# Mutating a minibinder against an ABM domain-containing protein

The surface this binder covers has two parts: an exposed β-strand and the helices beside it. It belongs to an ABM domain-containing protein from Pseudomonadota. The 67-residue minibinder pairs its first strand with the target's strand and rests its first helix against the target's helices.

Target sequence: MYAVCVTFKIRPGQMDQFLPQMVENARTSRALEPGCQQFDICRAGDMIFLYEIYDDHAAFEAHLASPHFRRFEVGTADMIAEKQVQFFDEVIR

Starting binder sequence: QRKVKHTDFYTFTFPKKEDAEEVHKYFLSKHKENAEDDPNFAFKLKKIEEDENGNYYFIIYRIFFEN

In silico complex, binder last:
Amino acid sequence: MYAVCVTFKIRPGQMDQFLPQMVENARTSRALEPGCQQFDICRAGDMIFLYEIYDDHAAFEAHLASPHFRRFEVGTADMIAEKQVQFFDEVIR
Amino acid sequence: QRKVKHTDFYTFTFPKKEDAEEVHKYFLSKHKENAEDDPNFAFKLKKIEEDENGNYYFIIYRIFFEN
């Protein structure tokens, strides 16, 4: 299992436009990517945290290459002030 | 010279160098595709570095200009 932890800082006034697109990306990933095991969205004010679990790194690369991720990336590019992505190669359950 | 509207940055941190290299290649290819398309946008892909914890990371700066 391969975990991906993402933190977004959303520009002031952009969350209402950002969040529906993030929800669509997460739900589509869960529905269409066989290697996406989990995709949770957490919010605190203008901060968004994602907890994503994939089968392996190759499954995450399939997510990066997906049309739904590209739509999200293009549609939200100007709403994001900062993005941090941290990868973990072990998930203890 | 062109006035900067805003700058943002994306940071990617990996426990494995090979995984950092694969994702870095993805963004390098994407940069080449996008570099000629928008004169009001610049994309700076930094090289992979190692942090004090033995993780591998790189930073992408995205710069948006005013007309």

Every structure and binding effect described here is computed rather than measured. Each variant is made from, and compared with, the reference, meaning the best design so far. All mutations are in the binder.

## D19→Q

Q: A quick check on D19→Q: gain, loss or wash?

A: A predicted loss. In the binder's first helix, D19 hydrogen-bonds to target Y2 and rests against target Y2 and H57. Glutamine is longer and uncharged, and either difference could matter. The variant cannot be placed reliably on the target, so its contacts are unknown.

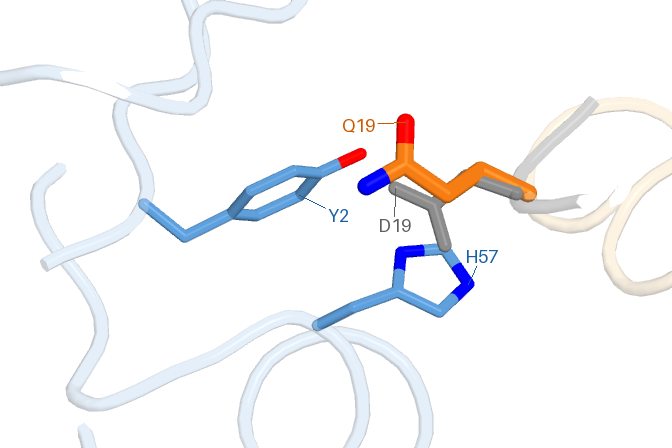
D19→Q near target Y2 and H57, with the old side chain in gray, the new one in orange and target residues in blue. These views use one predicted model apiece and draw its polar contacts as dashes; the text goes by what most predictions agree on, which may be fewer bonds.

## F9→V

Q: Is F9→V positive, negative or null for affinity?

A: Positive, by prediction, and it becomes the reference. F9 leans on target E82 and makes a backbone hydrogen bond with target K83. Valine gives up the first contact, keeps the second and adds a backbone bond to target A81. Its β-branched side chain favors strands, which may improve the pairing.

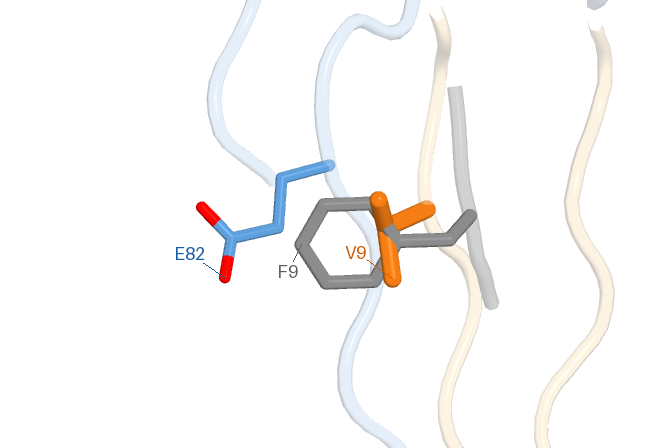
F9→V beside target E82.

## D19→S

Q: Any binding benefit from D19→S?

A: None. It is predicted to be a large liability. Serine hardly reaches target Y2 and H57, and aspartate's hydrogen bond is gone. Gains elsewhere, a hydrogen bond from binder H6 to target R11 and a salt bridge from binder K16 to target D89, apparently cannot compensate.

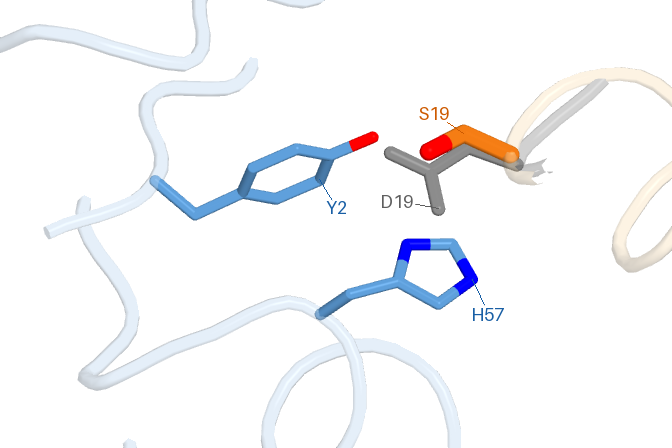
D19→S with target Y2 and H57.

## F14→Q

Q: Compared with the reference, does F14→Q improve binding?

A: No, predicted binding declines sharply. F14 ends the binder's first strand, lying against target F87. Glutamine still touches that ring and adds a hydrogen bond to target Y2, but binder V9 loses its bond to target A81, and binder V23 leaves target L64. A polar amide is probably a poor substitute for an aromatic partner here.

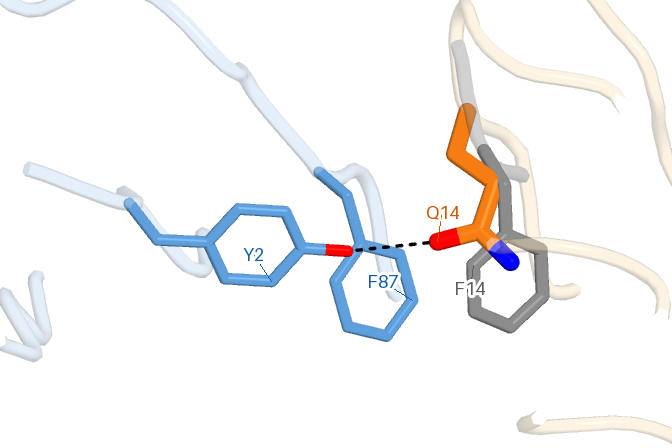
F14→Q with target Y2 and F87.

## F27→E

Q: Does F27→E give the target a stronger partner?

A: Yes, a stronger one as modelled, and the mutation is carried forward. On the binder's helix, F27 only grazes target E73. Glutamate puts a like charge near that residue, while binder V23 and R62 lose their packing against target L64 and A77, respectively. These contacts do not explain the gain.

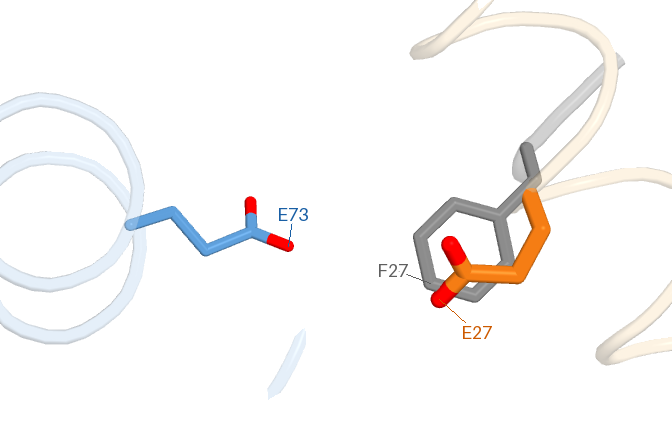
F27→E near target E73.

## Y10→L

Q: Would the Y10→L variant outcompete the reference?

A: Plausibly not. They are predicted to be evenly matched, so Y10 stays. From the pairing strand, tyrosine touches target I80 and K83, whereas leucine reaches only the latter. Elsewhere the binder gains packing against target A77 and D78 but loses polar links to target R11, E73 and A81, changes that may offset one another.

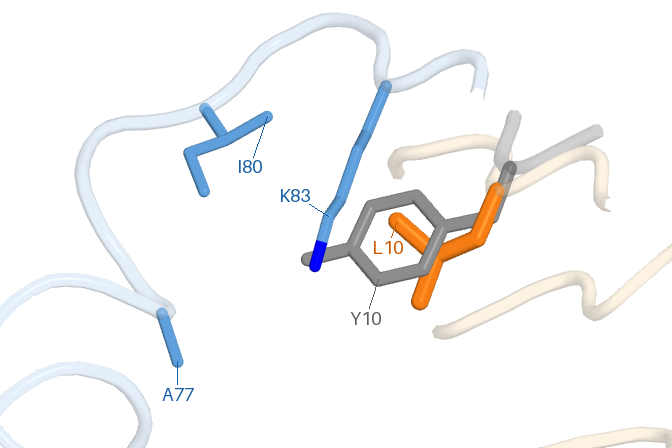
Y10→L with target A77, I80 and K83.

## R62→Y

Q: Gain, loss or wash for R62→Y?

A: A large predicted loss. R62, on the binder's fourth strand, only brushes target A77 in the reference, and tyrosine finds no lasting contact. So small a change hardly explains the drop. Arginine does hydrogen-bond to the backbone of target A77 in the starting design, which hints at a role tyrosine cannot fill.

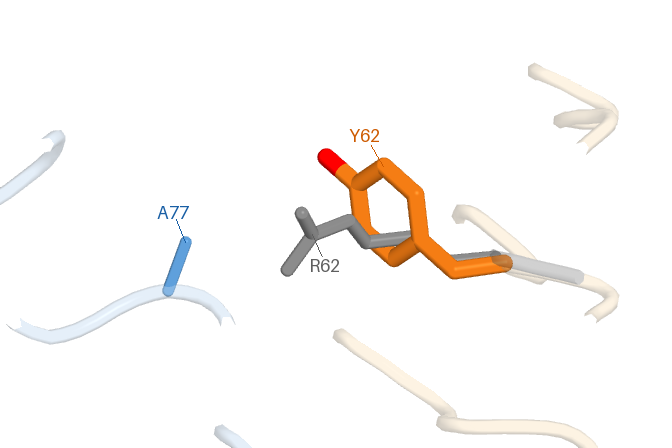
R62→Y near target A77.

## D8→A

Q: How does D8→A rate for affinity: positive, negative or null?

A: Positive, the prediction says, making this the new reference. Alanine gives up aspartate's salt bridge with target R11 but stays against target A81, and binder Y26 gains contact with target F69. Aspartate is a poor strand former and costly to strip of water, so its salt bridge may not repay those costs.

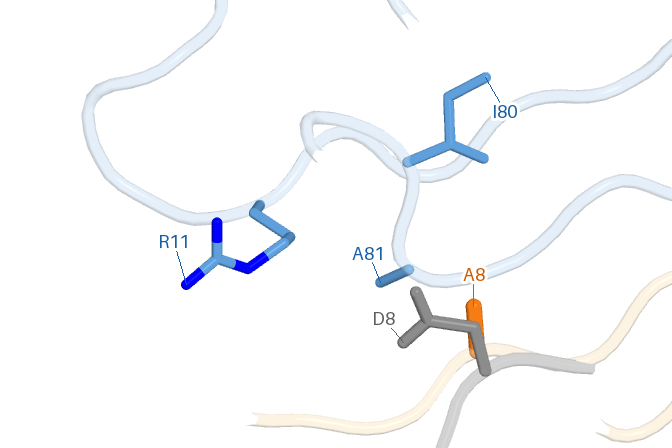
D8→A with target R11, I80 and A81.

## E33→Q

Q: Does E33→Q bring any binding benefit?

A: No benefit and no harm are predicted, and E33 remains. Neither side chain holds a steady contact with the target in this comparison, which fits the indifference to charge at this helix position.

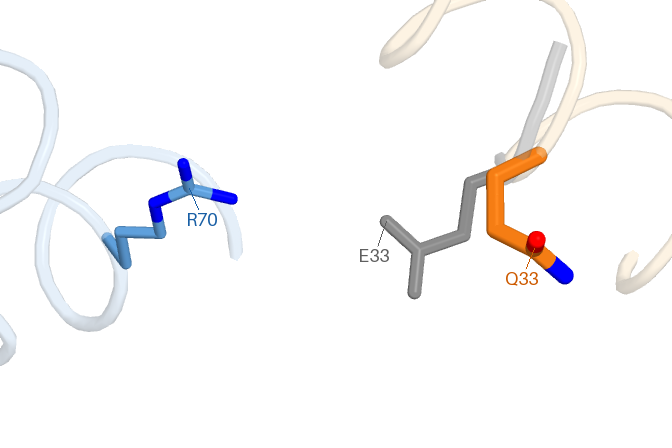
E33→Q with target R70.

## H6→F and F12→K

Q: Do H6→F and F12→K together improve on the reference?

A: No, computed binding falls steeply. In the reference's first strand, H6 hydrogen-bonds to target R11 and F12 sits against target V85. The variant has no dependable bound arrangement. Removing a hydrogen bond or placing a charge at a nonpolar contact could each hurt, and the pair does not separate them.

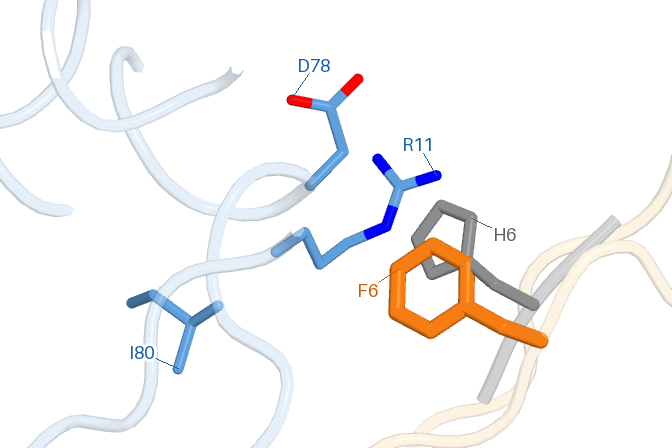
H6→F with target R11, D78 and I80, the variant overlaid on the earlier design's pose.

## K30→F

Q: Does K30→F make the binder a stronger partner?

A: No, an equivalent one by prediction, so the reference is unchanged. From the helix, K30 lies against target E73 and forms a salt bridge with it. Phenylalanine keeps the packing without the charge, suggesting that the bridge is dispensable.

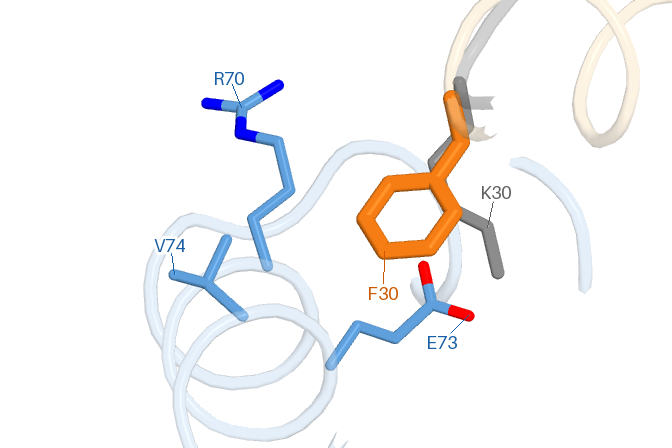
K30→F with target R70, E73 and V74.

## V9→I

Q: Would V9→I beat the reference in a contest for the target?

A: Plausibly not. They look level as modelled, and V9 stays. Both residues make backbone hydrogen bonds with target A81 and K83. Both are also β-branched, supporting the idea that this position mainly serves to hold the strand's shape.

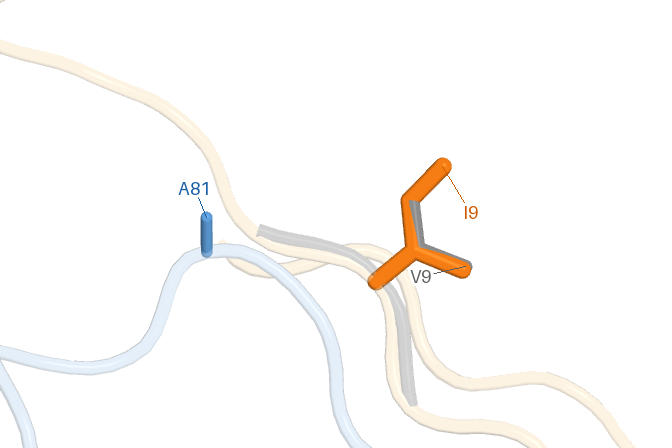
V9→I beside target A81.

## K30→F and N34→F

Q: K30→F together with N34→F: gain, loss or wash?

A: A predicted gain, and both enter the reference. F30 loses lysine's salt bridge but touches target E73 and V74. One helical turn along, N34 has no stable contact, whereas F34 covers target V74 and A77. The two rings seem to form a shared hydrophobic patch. Since K30→F alone is neutral, adding N34→F makes the difference, though whether it would help without F30 is untested.

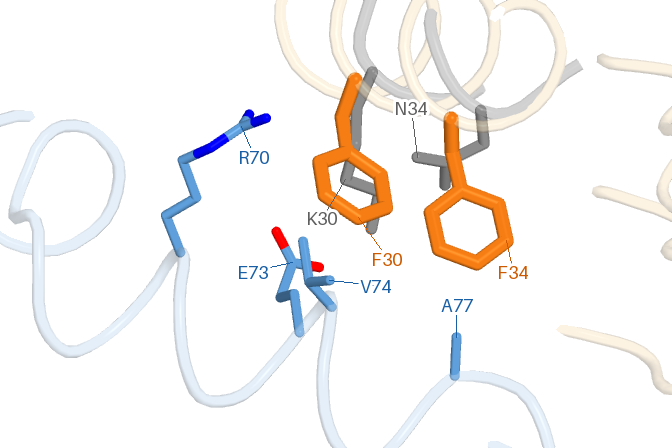
K30→F and N34→F with target R70, E73, V74 and A77.

## H6→N and D19→E

Q: Are H6→N and D19→E jointly positive, negative or null for affinity?

A: Null, by prediction, and neither is kept. N6 still touches target R11 but lacks histidine's hydrogen bonds to target R11 and D78, while the backbone of binder T7 gains one to that arginine. E19 preserves aspartate's contacts with target Y2 and H57, though it approaches the like charge of target D89. Set beside glutamine and serine, this suggests that position 19 prefers an acid, although the two mutations could mask each other.

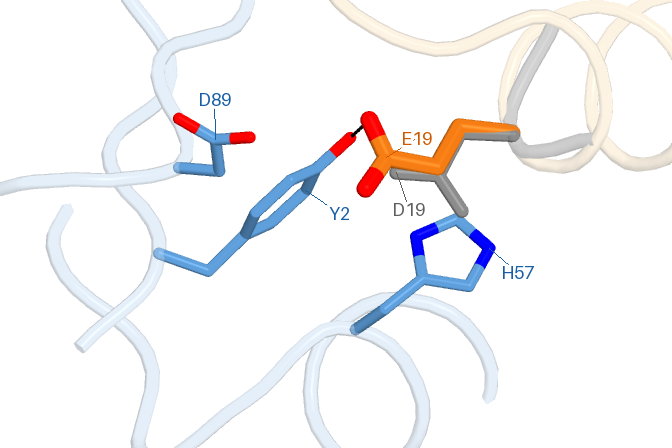
D19→E with target Y2, H57 and D89.

## A8→E

Q: Any benefit to binding from A8→E?

A: None. It is a predicted liability. Glutamate restores the salt bridge with target R11 and shifts its packing from target A81 to target I80, which binder Y10 stops touching. New links from binder K5 to target D78 and binder T7 to target R11 do not rescue it. Both acids trail alanine here, so a small, neutral side chain appears to fit better.

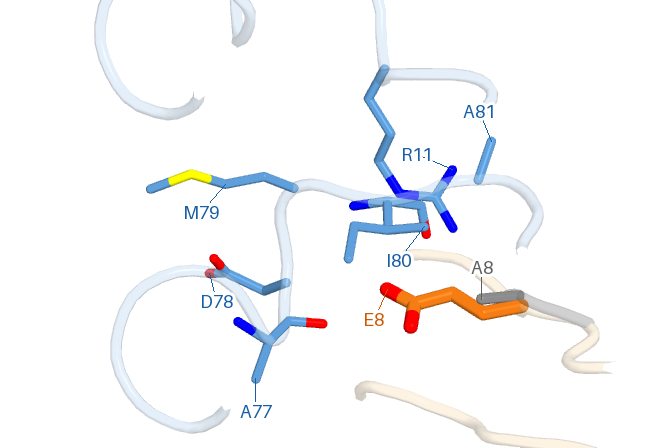
A8→E with target R11, D78, I80 and A81.

## Y26→H

Q: Does the Y26→H version bind better than the reference?

A: No, predicted binding is on a par, and Y26 is retained. The smaller ring keeps the helix's contact with target L64 and its hydrogen bond to target E73, but no longer packs against target F69 or E73. The surviving contacts may be the ones that matter.

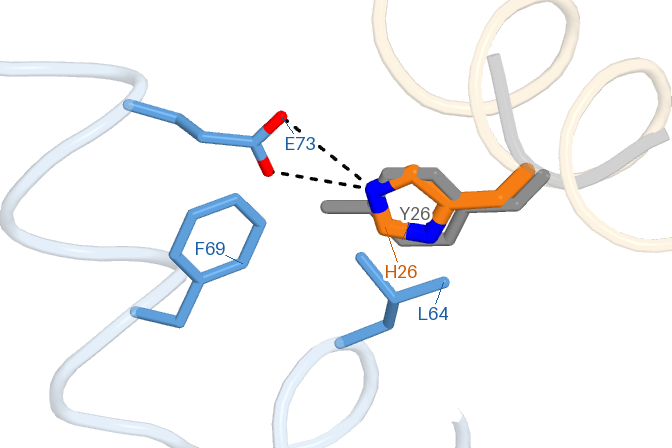
Y26→H with target L64, F69 and E73.

## F12→P

Q: Does F12→P offer the target a stronger partner?

A: No, it is expected to be a weaker one. F12 rests on target V85, while proline scarcely meets target V85 or F87. Binder Y10 shifts from target I80 to target V85, and binder T13 gains contacts with target Q86. Proline lacks a backbone NH and restricts the chain's shape, so it probably disturbs the strand as well as removing the ring.

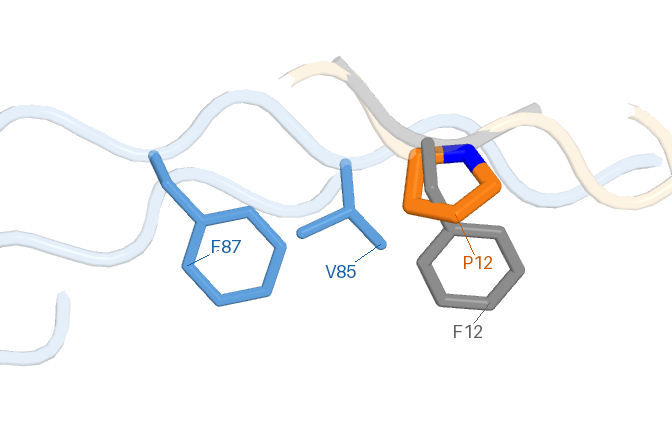
F12→P with target V85 and F87.

## The resulting design

The best design overall carries D8→A, F9→V, F27→E, K30→F and N34→F. It is predicted to bind far better than the start, and its interface is modelled with confidence.

Final binder sequence: QRKVKHTAVYTFTFPKKEDAEEVHKYELSFHKEFAEDDPNFAFKLKKIEEDENGNYYFIIYRIFFEN

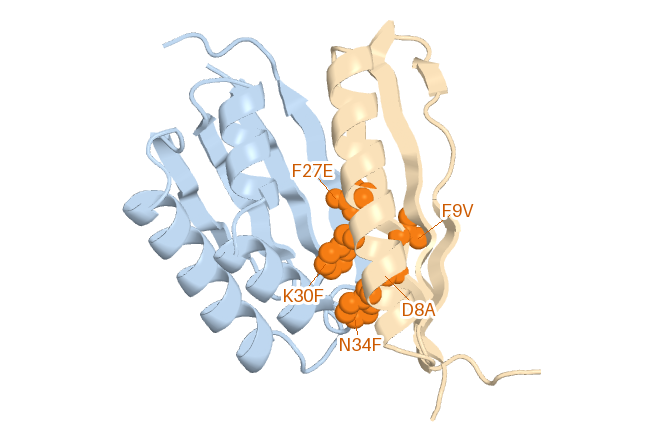
The final complex, with the target in pale blue, the binder in pale orange and side chains that differ from the start as orange spheres.

## What this target wants from a binder

The predictions favor a binder strand whose positions 9, 11 and 13 pair through the backbone with target A81, K83, V85 and F87. Along it, they prefer a small, neutral residue at 8, a β-branched one at 9, and phenylalanines at 12 and 14 against target V85 and F87. Position 10 accepts tyrosine or leucine.

On the binder's helix, they favor an acid at 19 facing target Y2 and H57, tyrosine or histidine at 26, and hydrophobic rings at 30 and 34 over target V74 and A77. Glutamate is preferred to phenylalanine at 27 and, on the fourth strand, arginine to tyrosine at 62, for less evident reasons.

The predictions argue against serine or glutamine at 19, glutamine at 14, proline at 12, and phenylalanine at 6 combined with lysine at 12. They also disfavor an acid at 8, even though it forms a salt bridge with target R11.